# Fitting an antibody to the acidic face of a barstar-like protein

A surface crowded with carboxylates is awkward to bind. Each one gives up water when it is covered, and the binder has to repay that cost while also fitting the hydrophobic and basic side chains nearby. That was the problem posed by this largely helical site on a barstar (barnase inhibitor) domain-containing protein from Pseudomonadota.

Target sequence: MNRFSVDGKALGDWAKFHDYFAGEFGFPGYYGRNMDAWNDCMSDYCYEHGIVSLRIDDAGALKERNPEIFAALVECSAFINWRATKEGGDPLIVLSYWA

Starting antibody Fv: VH: QVQLVQSGAEVKKPGASVKVSCKASGYTFTEASINWVRQAPGQGLEWMGDIHPDDGFTQYDKKFQGRVTMTRDTSISTAYMELSRLRSDDTAVYYCARKDYLSIFRDRKDVWGQGTTVTVSS VL: DIQMTQSPSFLSASVGDRVTITCRASQGIHYQLAWYQQKPEKAPKRLIYAADFLSSGVPSRFSGSGSGTEFTLTISSLQPEDFATYYCQQYSYGLSTFGQGTKLEIK

Structure prediction before any mutation:
């Protein structure tokens, strides 16, 4: 299991959000900086490296500052897990937060 | 209701530029990407690129790289596509479309503008 | 670039027939594929997204299947209003591409 943590404030706008994930997870240069691209790139990372555990520190601040980003992160993490498990595989990403 | 309303038909000469507008209403403009798709007479759909209105990030298909510029004005919820150095084979209907990310957990409707006919003739 | 190869380019069928249209991606795209229907002089209408999810208001005779590189649109019992051109679209990894289209004509 690959463990990561990020300050929720660092994800508080879309530019920072995409910079964090592309940098931390080594997304390719053609990463389209949208959540459809995030779904694919994050899935690829998890299939290559194993389950990702991501803790969001101060998630309440993220939710207050940009509820759209918080919702998208939660929804898309659930979506890639749903896709992985509908084929009989394991979940790809585990989010943890208090918000 | 969610709507995208595009500017009217244009007739241009080769070498000119065209700028098509796409005004959004009925949703928060900065929450979803605007995609531009064209269709030449009798031909298939051709994706040109997109813009995310929040930060203005753009991507273009390599066929249009260097000739297309996509912009937006968030104060009037309007996206723009400008195509320069027009040729006769740029004659097409140009569509804008709101494209949100597609997950199974929210009802995300795909919304298209009515299309803008651009005719390039000498 | 991800290329989408759609087949057949042209299909003639009768009302009530089961028809199948396929798309192949040049590399894996997970489930990030949509199907569109377009009638003459109209904007395209999305039928299917995420490979097999039916868009709101689309009749249940439309269905999608596939993952990775191979995808299928099926119309289980063709109706007169299904006479149209059908496109697949991948929306994976940042850039998007359409297949070249399948024109469906009713015999």
């Amino acid at each position: 299991m690959n463990r990561f943590s990020v300050d929720g404030k660092a994800l508080g706008d879309w530019a920072k959000f995409h910079d964090y994930f592309a940098g931390e997870f080594g997304f390719p240069g053609y990463y389209g900086r949208n959540m459809d691209a995030w779904n694919d790139c994050m899935s690829d990372y998890c299939y290559e490296h194993g389950i990702v555990s991501l803790r969001i520190d101060d998630a309440g601040a993220l939710k207050e500052r940009n509820p759209e980003i918080f919702a998208a992160l939660v929804e898309c993490s659930a979506f890639i897990n749903w896709r992985a498990t509908k084929e009989g595989g394991d979940p790809l990403i585990v989010l943890s937060y208090w918000a | 209701q969610v709507q995208l309303v595009q500017s009217g038909a244009e007739v241009k000469k080769p070498g000119a530029s065209v700028k098509v507008s796409c005004k959004a209403s009925g949703y928060t403009f900065t929450e979803a990407s605007i995609n531009w798709v064209r269709q030449a007479p009798g031909q298939g759909l051709e994706w040109m690129g997109d813009i995310h209105p929040d930060d203005g990030f753009t991507q273009y298909d390599k066929k249009f790289q260097g000739r297309v510029t996509m912009t937006r004005d968030t104060s009037i919820s309007t996206a723009y596509m400008e195509l320069s150095r027009l040729r006769s084979d740029d004659t097409a209907v140009y569509y804008c479309a709101r494209k949100d990310y597609l997950s199974i957990f929210r009802d995300r409707k795909d919304v298209w503008g009515q299309g803008t006919t651009v005719t390039v003739s000498s | 670039d991800i290329q989408m190869t759609q087949s057949p380019s042209f299909l003639s069928a009768s009302v009530g027939d089961r028809v199948t249209i396929t798309c192949r991606a040049s590399q894996g795209i997970h489930y990030q594929l949509a199907w569109y229907q377009q009638k003459p002089e109209k904007a395209p209408k999305r039928l299917i997204y995420a490979a097999d999810f039916l868009s709101s208001g689309v009749p249940s005779r439309f269905s999608g299947s596939g993952s990775g590189t191979e995808f299928t649109l099926t119309i289980s019992s063709l109706q007169p209003e299904d006479f149209a051109t059908y496109y697949c679209q991948q929306y994976s990894y940042g850039l998007s591409t359409f297949g070249q289209g399948t024109k469906l004509e009713i015999k």

All structures and binding effects described here came from computation rather than measurement. Binder residues carry H: or L: for the heavy or light chain, and target residues have no prefix. Numbering runs sequentially along each chain and follows no antibody scheme.

In the starting model, the light chain covered D36, D40 and D44 and reached the basic pair R83 and K86. CDR-H3 lay along the helix bearing E75, F79 and W82, while the other heavy-chain loops met W14, G32, R33 and E68. Each candidate was made from the running best and compared with it.

## CDR-L3 and the aromatic helix

The first candidate carried L:S92→A, and its binding was expected to be stronger than the starting design's. The serine had hydrogen-bonded to D40, whereas alanine only grazed that residue. Possibly the bond had not repaid the cost of taking the hydroxyl out of water, though the contacts alone did not explain the gain. The alanine was carried forward.

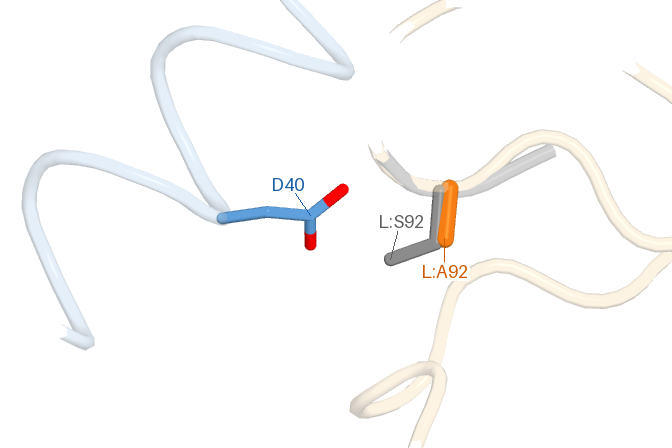
L:S92→A beside D40, with the old side chain in gray, the new one in orange and the target in blue. Throughout, dashed lines are the polar contacts of just the one model drawn; a bond that most other predictions lack is treated as absent in the text.

The model suggested that L:Y31→Q with L:G94→L left affinity far lower than before. The tyrosine had rested against R83, and the glycine had lain just within reach of G32, N34 and A37. This candidate could not be placed reliably on the target, so its contacts were unknown. Losing a ring against the arginine or crowding the glycine's position could each have been responsible. Neither mutation was kept.

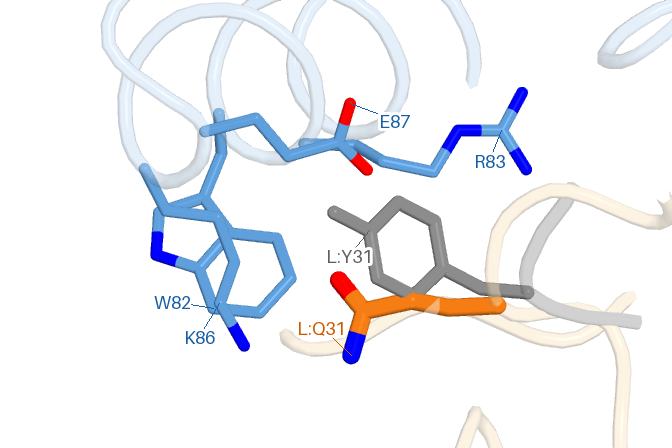
L:Y31→Q with W82, R83, K86 and E87 of the target.

For H:F105→K, predicted affinity fell steeply relative to the running best. The phenylalanine in CDR-H3 had lain against E75 and A78, and with lysine no dependable binding pose emerged. A positive charge near E75 might look attractive, but the result implied that this stretch of helix was better served by a broad nonpolar ring. The phenylalanine stayed.

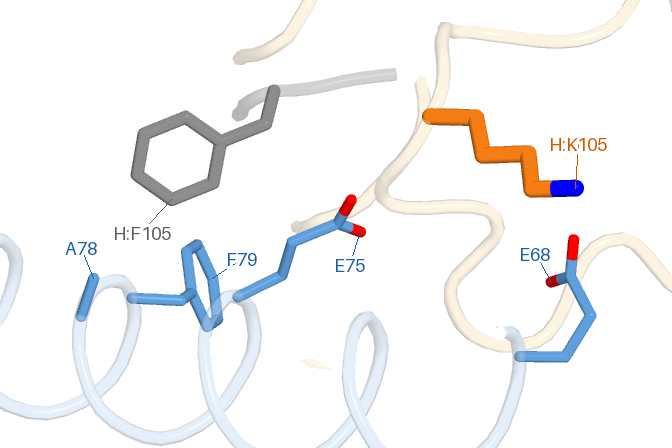
H:F105→K, laid onto the earlier design's pose, with E68, E75, A78 and F79.

With L:H30→N and L:A92→Y made together, binding was predicted to be poorer. The histidine had covered D40 and hydrogen-bonded to D44, while the shorter asparagine only brushed D40. The new tyrosine did press against D40, and L:Y93 gained contact with P28. The added packing may have failed to replace the bond to D44, or the bulk at L:92 may itself have been unwelcome. The pair was dropped.

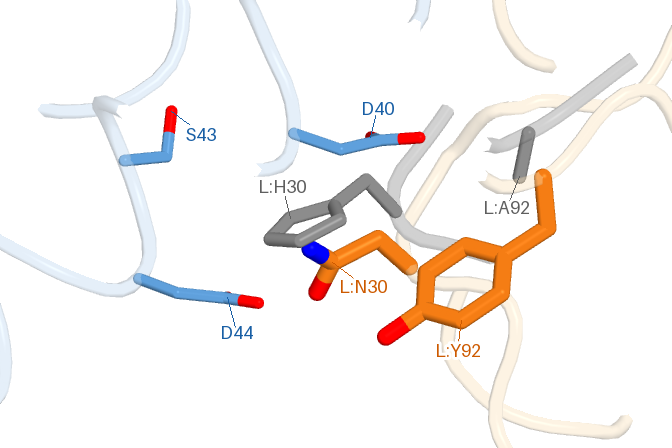
L:H30→N and L:A92→Y near D40, S43 and D44.

## The heavy-chain rim, from E68 to the G32 loop

The candidate combining H:F29→S and H:E31→Y was expected to bind more strongly than the running best. H:E31 had put its negative charge against E68. Tyrosine removed that repulsion, settled against W14, N34 and M35, and hydrogen-bonded to the M35 backbone, while its own backbone bonded to E68. H:S29 only skimmed E68, where the phenylalanine had made no lasting target contact.

Elsewhere, H:T30 gained a hydrogen bond to E68, and E75 acquired packing from H:Y101 and a hydrogen bond from H:S103. Replacing a repelled carboxylate with a ring was the most natural explanation, although the serine might have helped by reshaping the loop. Both mutations were carried forward.

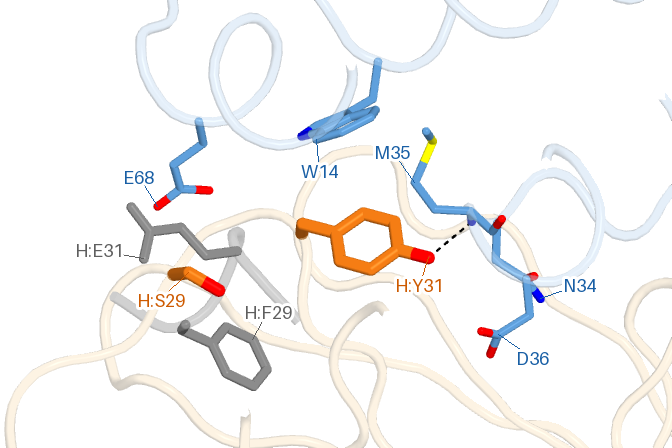
H:E31→Y and H:F29→S with W14, N34, M35, D36 and E68.

Modelling suggested that H:Y31→I with L:Y93→F left affinity lower than before. Isoleucine still touched W14 but gave up N34, M35 and E68. On the light chain, phenylalanine preserved the packing on Y30 and D40 and the backbone bonds to G32 and D40, but lost C41 and D44, including the hydrogen bond to the latter. Both tyrosines had combined packing with polar contacts, so either loss could have mattered. Both were retained.

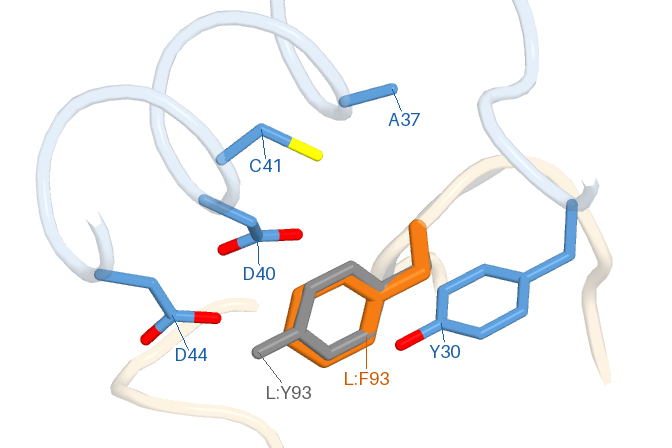
L:Y93→F among Y30, A37, D40, C41 and D44.

For H:F57→Y with H:S103→G, computed affinity rose. The tyrosine lay on G32 and R33 as the phenylalanine had, and glycine held E75 through its backbone in place of the serine's hydrogen bond. Their neighbours shifted: H:Y101 moved from M35 to N34 and D36, H:Y31 exchanged its bond to the M35 backbone for one to target H18, and H:Q59 lost its bond to the G32 backbone. Glycine's flexibility may have let CDR-H3 settle better, but neither mutation was tested alone. The pair entered the running best.

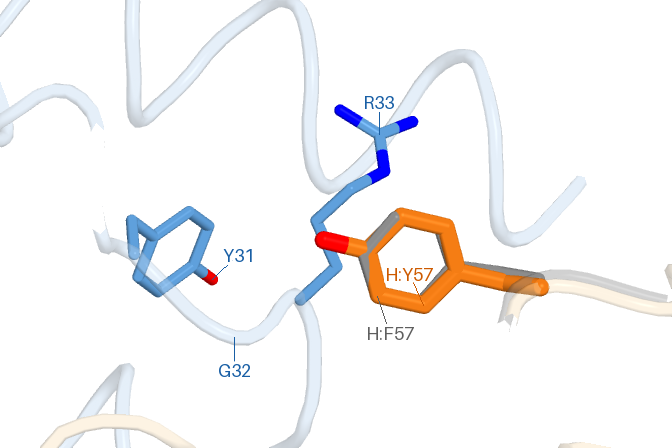
H:F57→Y beside target residues Y31, G32 and R33.

## Around D36 and E75

With H:Y57→E and L:Q32→K, binding was predicted to be much poorer. The tyrosine had covered G32 and R33, while the glutamine had fitted against D36 and D40, hydrogen-bonding to the backbone of D36 and to D40. The model found no trustworthy arrangement for the new complex. Both charges looked complementary on paper, glutamate near R33 and lysine near the aspartates, but together they apparently could not replace a flat ring and a well-placed amide. The candidate was discarded.

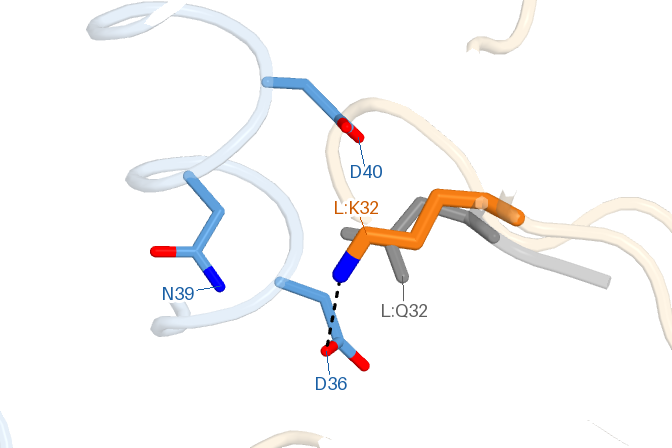
L:Q32→K with D36, N39 and D40.

For H:I104→L with H:D110→E, binding was expected to be stronger than the running best's. Leucine kept the isoleucine's packing on E75 and F79 and its backbone bond to E75, and neither acid at H:110 engaged the target steadily. H:L102 gained contact with E75 and H:D54 a hydrogen bond to W14, while H:Y31 lost its bond to target H18. The direct contacts offered no explanation, although a subtle reseating of the loop was plausible. Both mutations were kept.

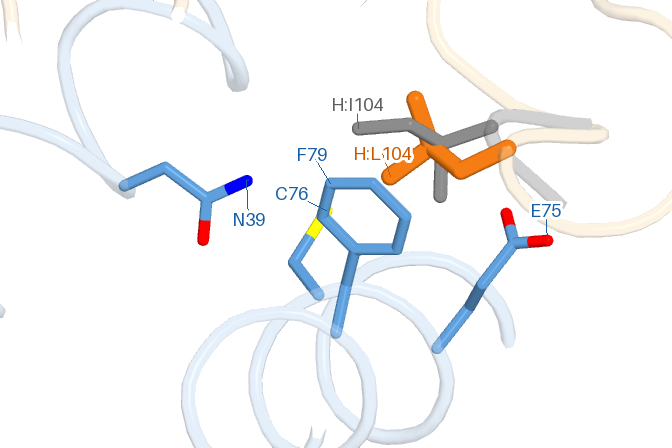
H:I104→L with N39, E75, C76 and F79.

The model put affinity lower after H:Q59→T and L:Y91→R. The glutamine had by now regained its bond to the G32 backbone, and threonine scarcely reached that residue. The tyrosine had packed against D36, whereas arginine made only glancing contact with D36 and D40 and formed no salt bridge. L:Q32 picked up packing on D36, but L:H30 lost a bond to the D40 backbone. Close fit seemed to have been traded for a poorly placed charge, and the running best stood.

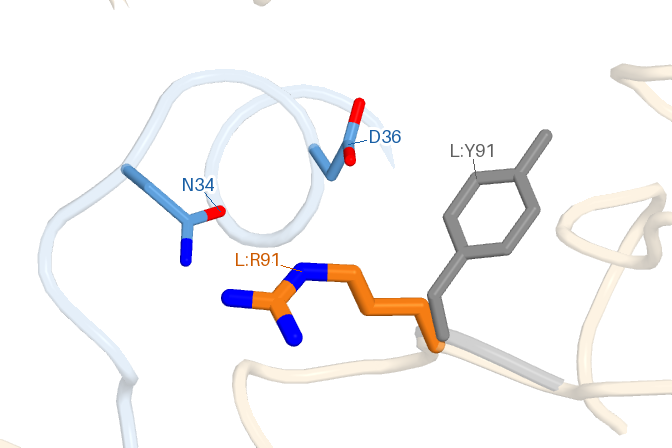
L:Y91→R near N34 and D36.

## W14 and the Y30 loop

For H:D55→T, predicted affinity stayed about level. Threonine packed against W14, which the aspartate had hardly touched. A less polar side chain should suit an indole, but this extra contact appeared to be worth little, and the mutation was not adopted.

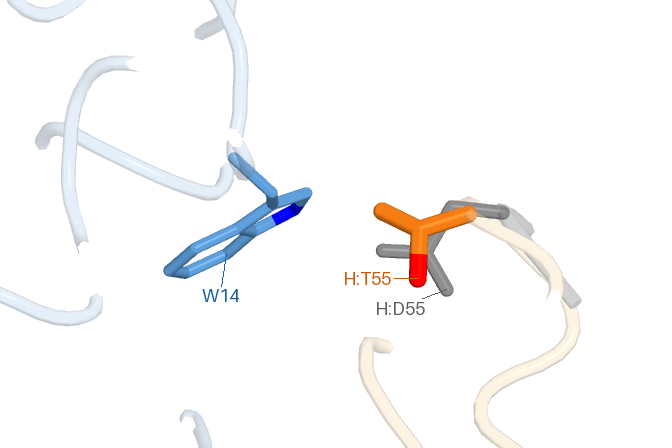
H:D55→T beside W14.

With H:G103→Y and L:G94→I, modelled binding was far poorer. Tyrosine lost the glycine's backbone bond to E75 and made little contact in return. Isoleucine reached Y30, but H:H52 came off N34, H:Y101 came off D36, and L:H30 lost its bond to the D40 backbone. Such scattered losses suggested that one or both glycines allowed a close approach or a backbone shape that bulky residues could not. Both glycines stayed.

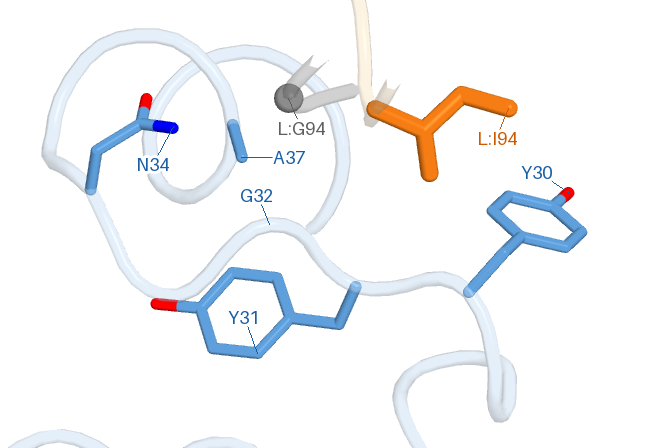
L:G94→I with target residues Y30, Y31, G32, N34 and A37.

## CDR-H3 and the light-chain flank

The candidate with H:K99→Y and L:Y31→M was expected to bind far more weakly than the running best. The lysine had formed a salt bridge with D36, and its replacement found no stable partner on the target. Methionine lay along W82, R83 and K86, where the tyrosine had covered F79 and R83. The heavy chain also rearranged, with H:Y101 leaving N34 for M35 and A72, H:Y31 leaving M35, and H:D54 losing its bond to W14. The missing salt bridge and the missing light-chain ring were both credible causes, and neither mutation was kept.

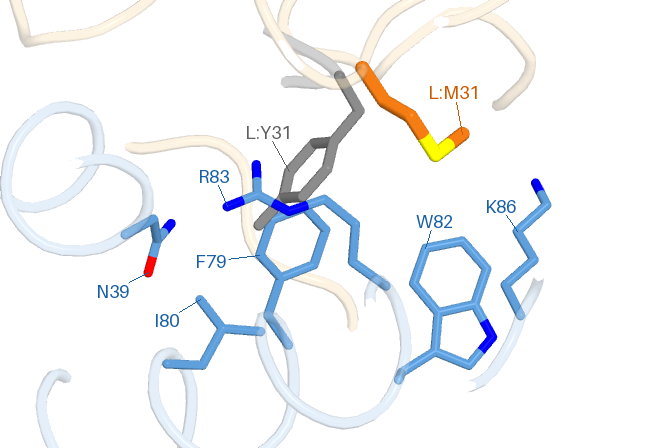
L:Y31→M with N39, F79, I80, W82, R83 and K86.

The model suggested that H:Y101→Q left affinity about where it was. The ring had rested on N34 and D36, whereas glutamine lay against M35 and hydrogen-bonded to its backbone. L:A50 traded packing on F79 for a backbone bond to R83, and L:H30 lost its bond to the D40 backbone. Gains and losses seemed to cancel, so the ring was apparently replaceable, but the running best kept its tyrosine.

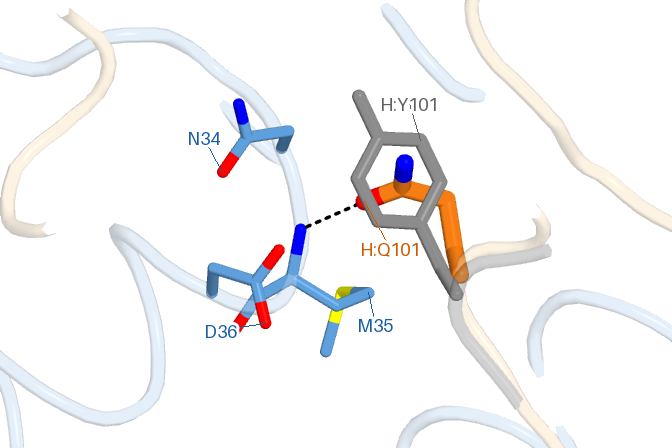
H:Y101→Q with N34, M35 and D36.

For H:L102→P with L:Y93→W, computed affinity fell sharply. Leucine had spanned A71, A72 and E75, while proline touched F79 instead, and H:Y101 slid from N34 and D36 to M35 and A72. Tryptophan, like phenylalanine earlier, held on to Y30, G32 and D40 but lost C41 and D44. Proline may have distorted CDR-H3, and the larger ring evidently did not reproduce the tyrosine's hydrogen bond to D44. The pair was set aside.

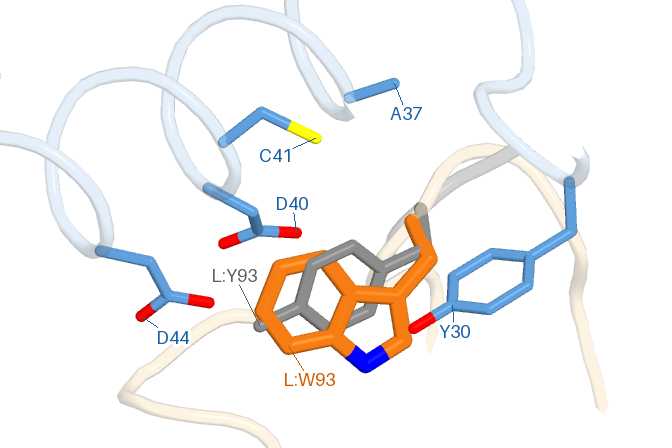
L:Y93→W among Y30, A37, D40, C41 and D44.

With L:A51→G, binding was predicted to be comparable. The alanine had only brushed R83, and glycine made no persistent contact. Across the interface, the bond from H:D54 to W14 also disappeared. Neither that bond nor the methyl group seemed to contribute much, and the running best was unchanged.

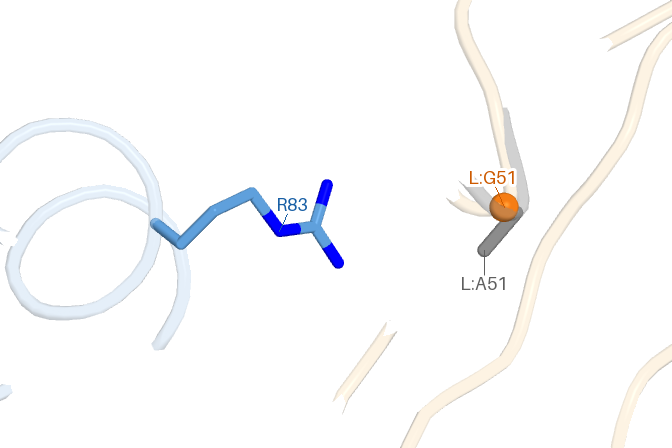
L:A51→G beside R83.

For H:R108→T, binding was expected to be on par with the running best's. Threonine gave up the arginine's salt bridge to D36 and had no steady contact of its own, while L:A50 gained a backbone bond to R83. Since H:K99 also paired with D36, the arginine may have been redundant. The mutation was not carried forward.

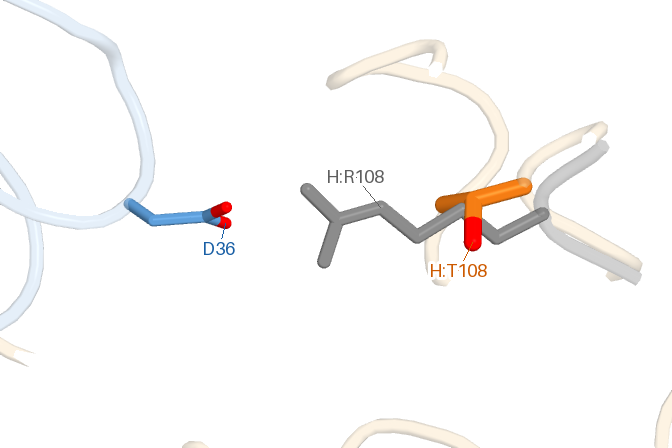
H:R108→T beside D36.

## The whole interface

The best design overall was the one completed by H:I104→L and H:D110→E, which also carried L:S92→A, H:F29→S, H:E31→Y, H:F57→Y and H:S103→G. It was predicted to bind far better than the starting design, and its interface was modelled with confidence.

Final design: VH: QVQLVQSGAEVKKPGASVKVSCKASGYTSTYASINWVRQAPGQGLEWMGDIHPDDGYTQYDKKFQGRVTMTRDTSISTAYMELSRLRSDDTAVYYCARKDYLGLFRDRKEVWGQGTTVTVSS VL: DIQMTQSPSFLSASVGDRVTITCRASQGIHYQLAWYQQKPEKAPKRLIYAADFLSSGVPSRFSGSGSGTEFTLTISSLQPEDFATYYCQQYAYGLSTFGQGTKLEIK

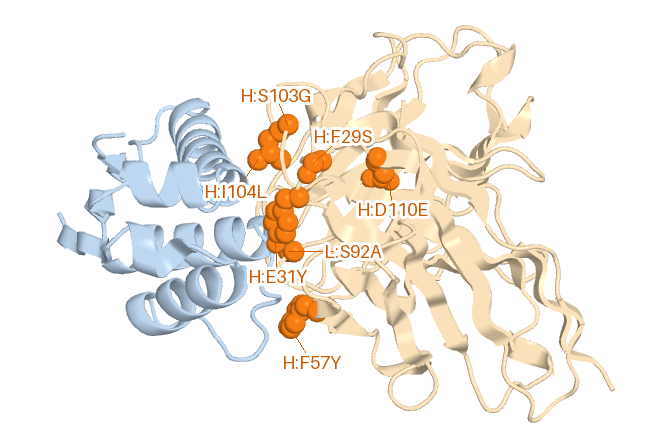
The final complex, with the target in pale blue, the binder in pale orange and the side chains that differ from the start as orange spheres.

Along the helix from A71 to W82, the predictions favored a hydrophobic CDR-H3, with leucines at H:102 and H:104 and backbone hydrogen bonds to E75 from H:G103 and H:L104. H:F105 had the clearest individual support, since lysine there was enough to cause a large predicted loss. The rings of L:Y31 and L:F53 extended this cover, and L:D52, which was never varied, paired with R83 and K86. At the heavy-chain rim, the favored designs had tyrosines at H:31 and H:57 and no acid at H:31 facing E68.

Over D36, D40 and D44, the predictions favored well-placed hydrogen-bonding groups at L:H30, L:Q32 and L:Y93, a ring at L:91, a small alanine at L:92 and lysine at H:99. Apart from the alanine, these preferences rested on paired mutations and were correspondingly less certain. H:55, H:101, H:108 and L:51 each tolerated the one substitution tried.

The changes to avoid, on these predictions, were bulk in place of the glycines at H:103 and L:94, proline at H:102, and loss of the L:Y93 hydroxyl, though each was seen only in combination. Every candidate that replaced an interface ring with a charged side chain was predicted to bind worse, even with an opposite charge close by on the target.